Designing a minibinder against purine nucleoside phosphorylase

The starting design is a 64-residue minibinder that lays its first strand alongside a strand of purine nucleoside phosphorylase from Alphaproteobacteria, with its first helix resting nearby. All structures and binding changes here are computed predictions, not laboratory observations.

Target sequence: MFFFKETKKYTQIQYAFFSRKNGVSKGIYNSLNCGMSSKDKKGNVQKNRIIALKKIGLDNKKLIIPNQIHSNKVRIVNNDSKNKQINADGLITKSEKIVLGILTADCAPVFFFDYKKSIISAIHAGWRGAKNDIIYNTIKLMLECGSKLNNIVSCIGPCIGKESYLINNDFYNKFVIENSKNKRFFLIKNNKMKFDLKSYIVEKIKKSGVKKIYFSSFDTFKDKKNFFSYRRSLIYKEKDYGRCLSIISLNGK

Starting design: MIDDLLDLLDRRQEIDNDDPYEVEIEFDDDGDFIMTVIVTDAKGREGRYVIDQHGKLLDKKPLN

Here is the predicted structure of the unmutated complex.
Amino acid sequence: MFFFKETKKYTQIQYAFFSRKNGVSKGIYNSLNCGMSSKDKKGNVQKNRIIALKKIGLDNKKLIIPNQIHSNKVRIVNNDSKNKQINADGLITKSEKIVLGILTADCAPVFFFDYKKSIISAIHAGWRGAKNDIIYNTIKLMLECGSKLNNIVSCIGPCIGKESYLINNDFYNKFVIENSKNKRFFLIKNNKMKFDLKSYIVEKIKKSGVKKIYFSSFDTFKDKKNFFSYRRSLIYKEKDYGRCLSIISLNGK
Amino acid sequence: MIDDLLDLLDRRQEIDNDDPYEVEIEFDDDGDFIMTVIVTDAKGREGRYVIDQHGKLLDKKPLN
């Protein structure tokens, strides 16, 4: 599992970005597949989620994972929320009894937390959600919940790297037509075009007014030992792919 | 750009961009920033570098 060492000082929150390791799944799902929408055995996915929660001592709390639809939608959840009816790509809570979960395979899991007001959020940020302002929507809702902008810290988990995210001209044009400054998020080399999803997300976070941002060099496509990757599954012509779980919770005292 | 600063540290032989790294960025109200880079080499040794948006190294704790 991964977390940013410099964030350990924020004792009010606890989070991790899990790798694909140390689960019960086999084959293309080897081993910590947490994606219930996958073709993996549902019993394995359930065990893997419990393994992840136990790894950081959160197995006594309610895990909420939204039905992720590559949207910009964000929902506030509490102890009475029903998991199966949440069509969203982001969640916010003030409850110490809830663990927020996000599933990814190349898209970015992004956490926001207000370390003074004890408000947390977790989002699934692919190119669609990021372009359609899921980050702005999340921060706006956190402020409405009582967050203060200067207290909010962001952590960007492992995602597809800029050297791995091959795209086409139609994709490029969608970004550049919207704003010509978006050219800076593209690498054009040897007649190939690549997208820097992480830097695009950093820019969106900066524009939301969040001033402190953490990210890493991990590339989920390149690092097949540690991460599931949708793009890599297409290269290997696999019939399905696993999903990595990322979780965040408030510490009760 | 953030990548330009990481490339600058690599060219100065302070870091190897192929080694795993973690970054903290803190922006001010004017959009200026301080970037802290933590690098781990293949031997598990850690370096810490603090650099501003202009490429000025403000602090370092090298791998050795």

Binder residues Y21, V23, I25 and F27 form backbone hydrogen bonds with target S217, F215, I213 and K211, respectively, and salt bridges flank this pairing. Below, residues belong to the binder unless marked as the target's. Each round mutates the current lead, the best design so far, and is compared with it.

1. Q: What does V23F+F27I do in the first strand? A: Predicted affinity decreases sharply. V23 lies against target F215 and F27 against target K206 and K211, but the variant cannot be placed reliably. Phenylalanine at 23 may crowd the strand pairing, although neither mutation is tested alone.

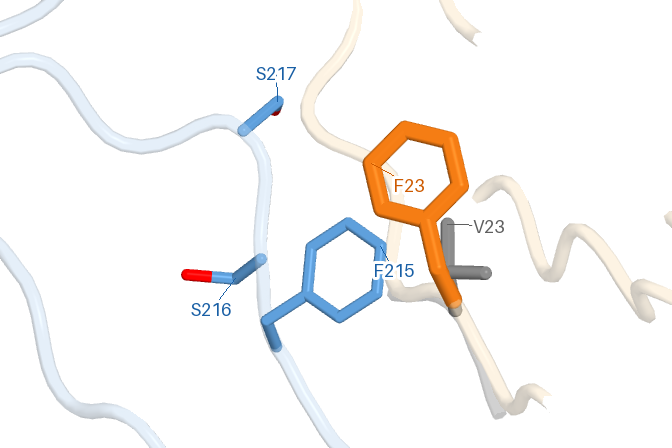
V23F is shown with the old side chain in gray, the new in orange, and target F215, S216 and S217 in blue. Only one of the repeated predictions is pictured each time, with dashes for its possible hydrogen bonds; the text goes by what most predictions agree on, which may be fewer bonds.

2. Q: How does V23W+E24I fare in the same strand? A: It ranks far lower. W23 keeps valine's contacts with target F215, while I24 loses glutamate's hydrogen bond to target Y214, and I38 leaves target E6. Excess bulk at 23 would fit both rounds so far, but E24I may contribute.

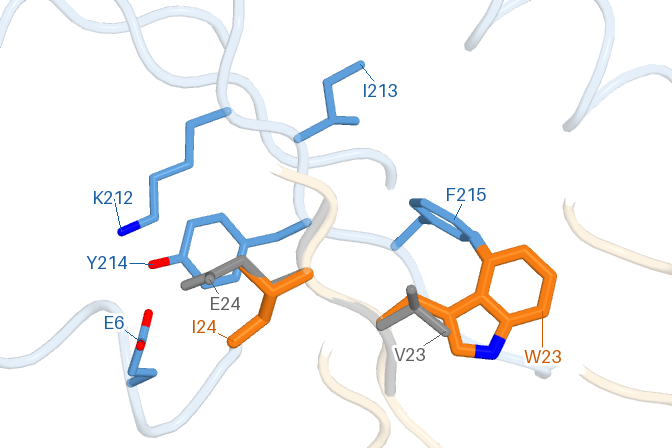
V23W+E24I appears with target E6, K212, Y214 and F215.

3. Q: What follows from I25H, further along? A: It is computed to be strongly unfavorable. I25 pairs with the backbone of target I213, whereas the histidine variant has no dependable binding position. A polar ring probably suits these largely hydrophobic surroundings poorly.

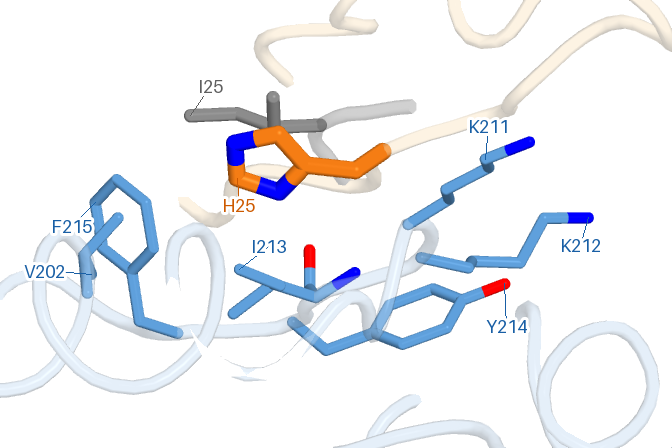
I25H is overlaid on the earlier pose near target V202, I213 and F215.

4. Q: What is the effect of the loop mutation E14G? A: The rank stays about the same. Neither glutamate nor glycine touches the target consistently, which may be why the side chain is dispensable.

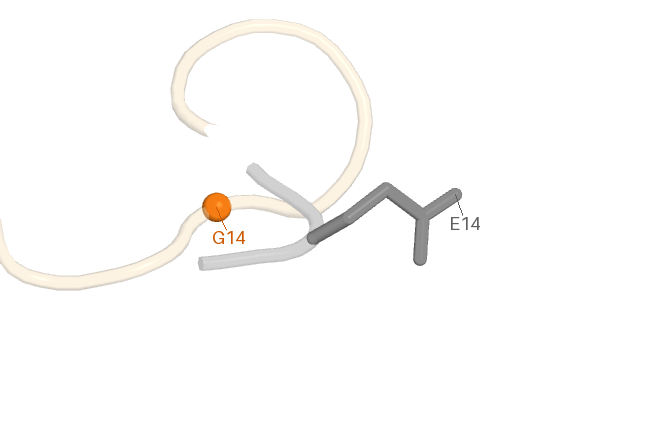
E14G is shown with no target residue close enough to draw.

5. Q: How does D3T in the first helix compare? A: Predicted affinity is essentially unchanged. Aspartate forms a salt bridge with target K162 but sits near the negative target D196. Threonine touches that lysine and hydrogen-bonds to that aspartate, so lost attraction and relieved repulsion may cancel. The starting design remains the current lead.

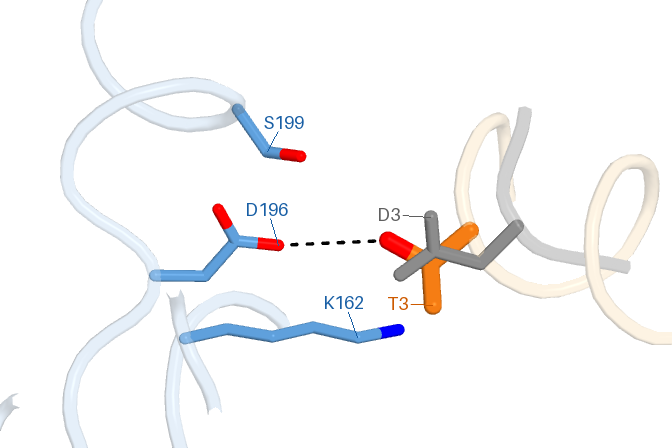
D3T appears with target K162, D196 and S199.

6. Q: What does I2Y do, one position earlier? A: It ranks higher and becomes the current lead. Isoleucine rests on target F215, whereas tyrosine meets V202 on a target helix, a hydrophobic surface that its longer side chain may reach more easily. Elsewhere, E22 gains a hydrogen bond to the backbone of target K5.

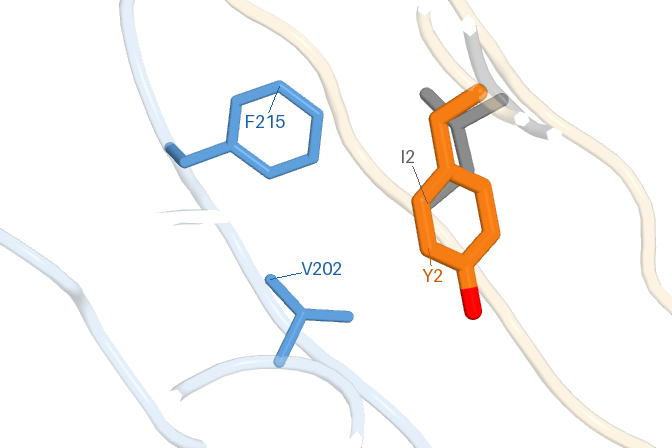
I2Y is drawn beside target V202 and F215.

7. Q: What about P20S, in the loop before the first strand? A: It is inferior by the score. Both residues only graze target S217, but the variant loses the salt bridge from R48 to target E6. Proline's rigidity may help position the strand that follows.

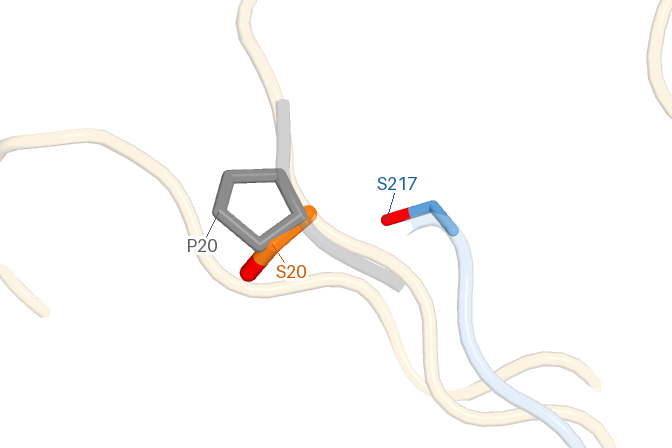
P20S is shown near target S217.

8. Q: How does G31A+E46V, in the second and third strands, fare? A: Predicted affinity decreases greatly. G31 just brushes target K206, and E46 forms a salt bridge with target K5. The variant yields no trustworthy complex. Valine cannot make that charge pair and alanine may strain a glycine site, so either could be responsible.

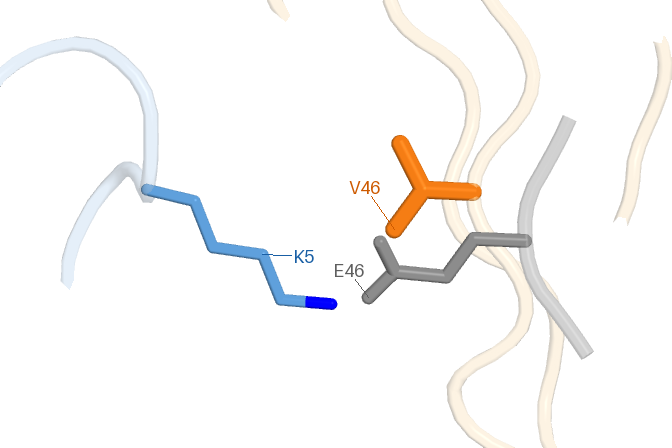
E46V is overlaid on the earlier pose beside target K5.

9. Q: What does D3T do with Y2 present? A: It ranks far higher and is carried forward. In place of aspartate's mixed attraction and repulsion, threonine hydrogen-bonds to both target K162 and D196. The backbones of Y2 and T3 now bond to target S199, and M1 reaches target R184. Since the same mutation is neutral in round 5, tyrosine and threonine appear to seat the helix tip cooperatively.

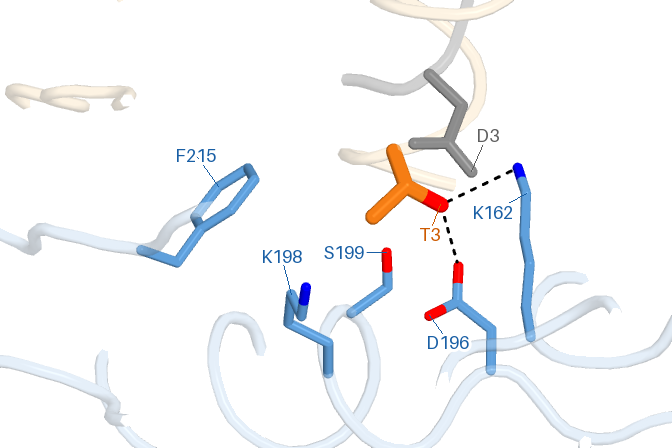
D3T is drawn among target K162, D196, K198 and S199.

10. Q: What happens with E46A in the third strand? A: It is far inferior by the score. Alanine gives up the salt bridge to target K5 and makes no lasting contact of its own. Y2 also shifts toward target F215, losing target E203 and trading its backbone bond to target S199 for a side-chain one. Together with round 8, this suggests that the charge pair helps anchor the whole binder.

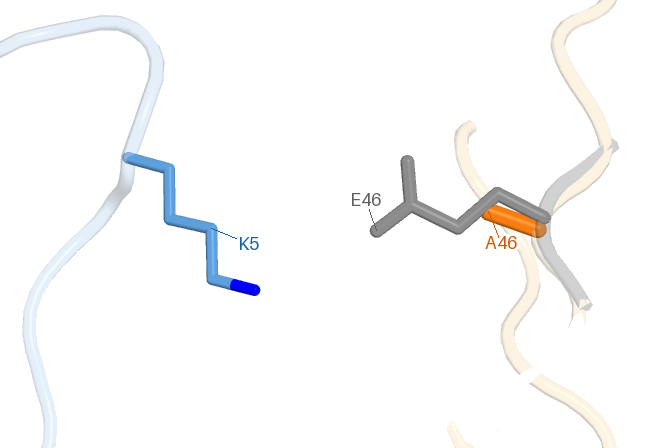
E46A appears beside target K5.

11. Q: How does E22Q in the first strand compare? A: It is computed to be neutral and is not kept. Like glutamate, glutamine lies against target F2 and F4 and hydrogen-bonds to the backbone of target K5. These contacts apparently need no charge.

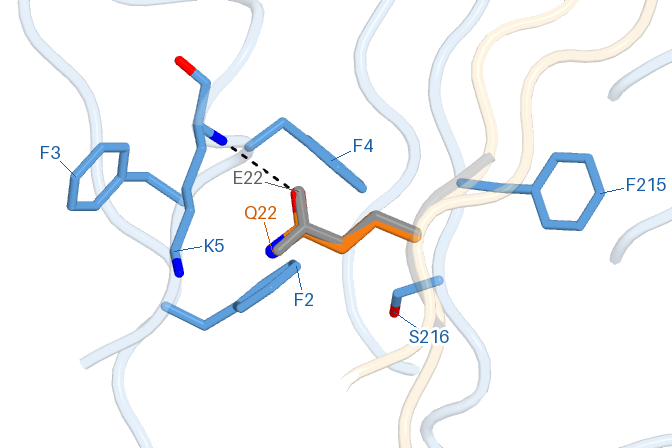
E22Q is shown with target F2, F4 and K5.

12. Q: What does E24V do, two positions along? A: It ranks about level with the current lead, which stays. Valine still touches target K212 and Y214, but the hydrogen bond to the latter disappears, as does the contact of I38 with target E6. Tolerating these losses points to V23W as the likelier problem in round 2.

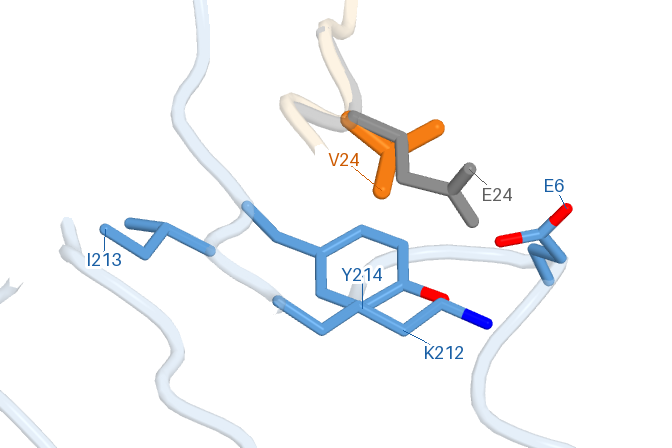
E24V appears with target E6, K212 and Y214.

13. Q: What comes of E22Q+H54Y, in the first strand and a loop? A: Predicted affinity hardly moves, and neither mutation is kept. Q22 again reproduces glutamate's contacts, while position 54 has no persistent target contact as histidine or tyrosine.

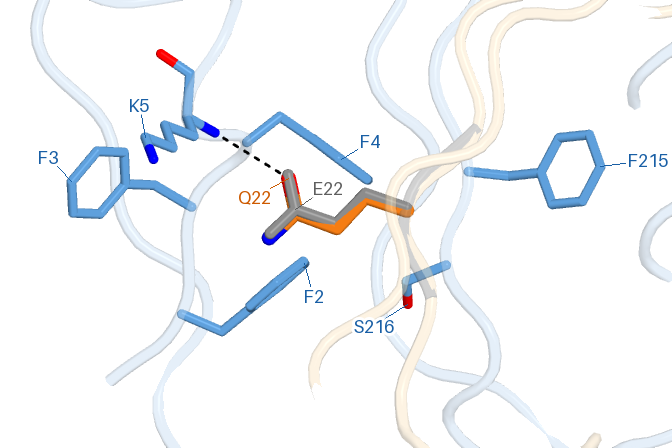
E22Q is drawn near target F2, F4 and K5.

14. Q: How does D10R+Y21M, in the first helix and first strand, fare? A: Predicted affinity increases, and both mutations join the current lead. Methionine keeps tyrosine's backbone bonds to target S217 but no longer rests on target S216. R10 skims target S217, whereas D10 has no regular partner. P20 also meets target F218, and E24 forms a salt bridge with target K212. A flexible side chain at 21 may let the strand settle, but neither mutation can be credited alone.

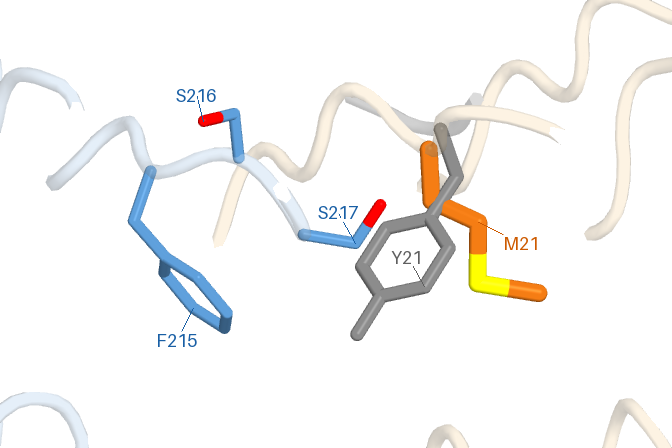
Y21M is shown beside target F215, S216 and S217.

15. Q: What is the effect of F27A, late in the first strand? A: It is comparable by the score, and F27 stays. Alanine loses target I213 but still touches target K206 and K211 and keeps the backbone pairing. The E24 salt bridge goes, while G31 and F33 gain contacts with target K206, perhaps compensating for the missing ring.

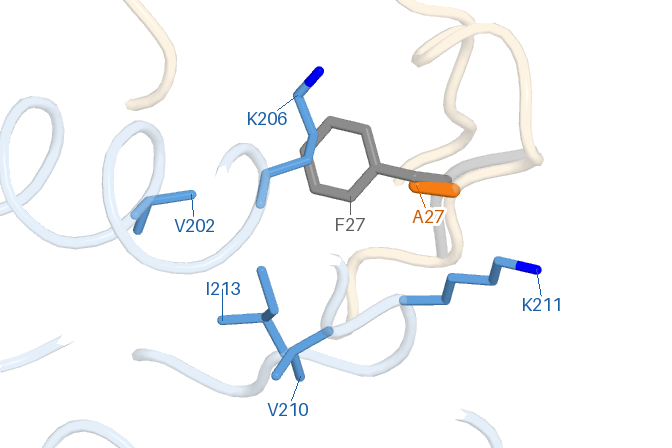
F27A appears with target K206, K211 and I213.

16. Q: What does E22Q do alongside R10 and M21? A: The rank is much the same, and E22 stays. Contacts with target F2, F4 and K5 persist. The salt bridge from E24 to target K212 disappears again, suggesting that it contributes little.

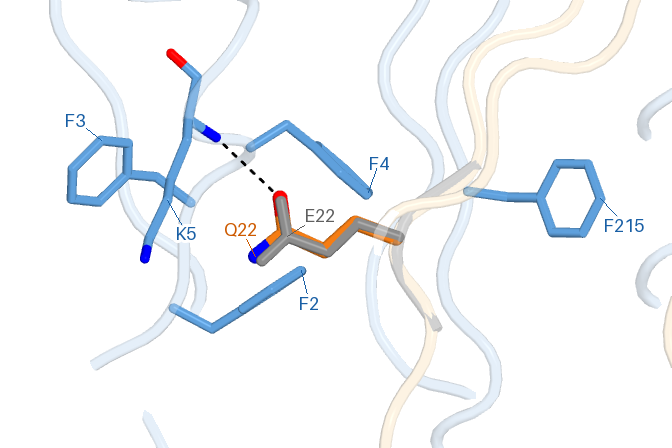
E22Q is shown among target F2, F4, K5 and F215.

17. Q: How does T3N+E22Y, in the first helix and first strand, compare? A: It is computed to be about neutral and is not kept. Asparagine retains threonine's hydrogen bonds to target D196 and S199 but not the one to target K162. Tyrosine stays against target F2 and F4 and reaches target F218, while losing the bond to target K5. Added aromatic contact may offset the lost hydrogen bonds.

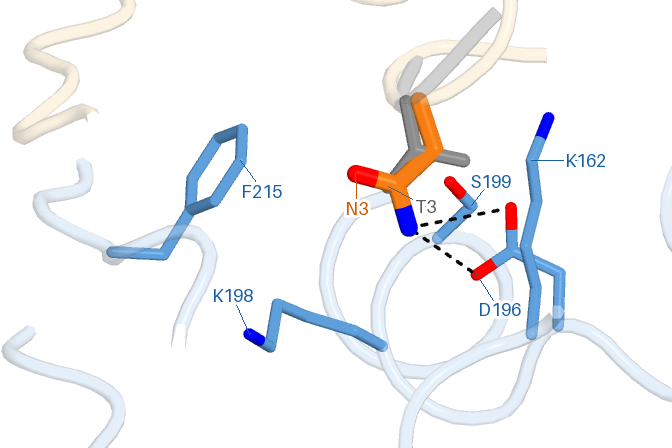
T3N is drawn with target K162, D196 and S199.

The best design overall comes from round 14. It carries I2Y+D3T+D10R+Y21M, ranks far higher than the start, and has a confidently predicted interface.

Final design: MYTDLLDLLRRRQEIDNDDPMEVEIEFDDDGDFIMTVIVTDAKGREGRYVIDQHGKLLDKKPLN

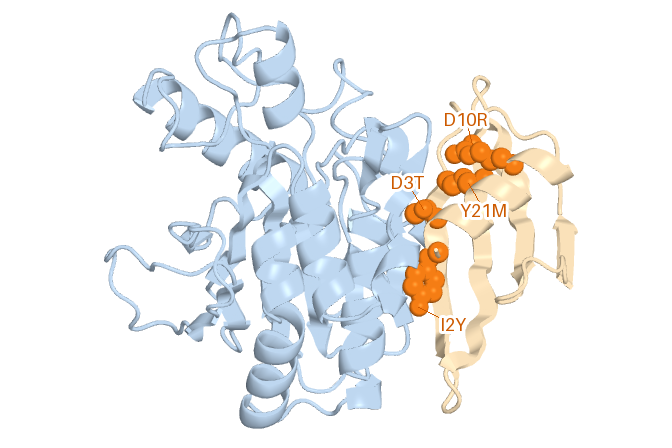
The final complex shows the target in pale blue, the binder in pale orange, and side chains that differ from the start as orange spheres.

The predictions favor a binder whose positions 21, 23, 25 and 27 pair through the backbone with target K211 to S217. Compact hydrophobic V23 and I25 suit the surface around target F215, whereas variants with a large aromatic at 23 or histidine at 25 rank far lower. Positions 22, 24 and 27 are more forgiving, and M21 is favored together with R10.

At the helix tip, the predictions favor tyrosine at 2 with a small, uncharged hydrogen-bonding residue such as threonine at 3, facing target K162, D196 and S199. They also favor proline over serine at 20, and argue against replacing E46, the acidic partner of target K5, with a nonpolar side chain.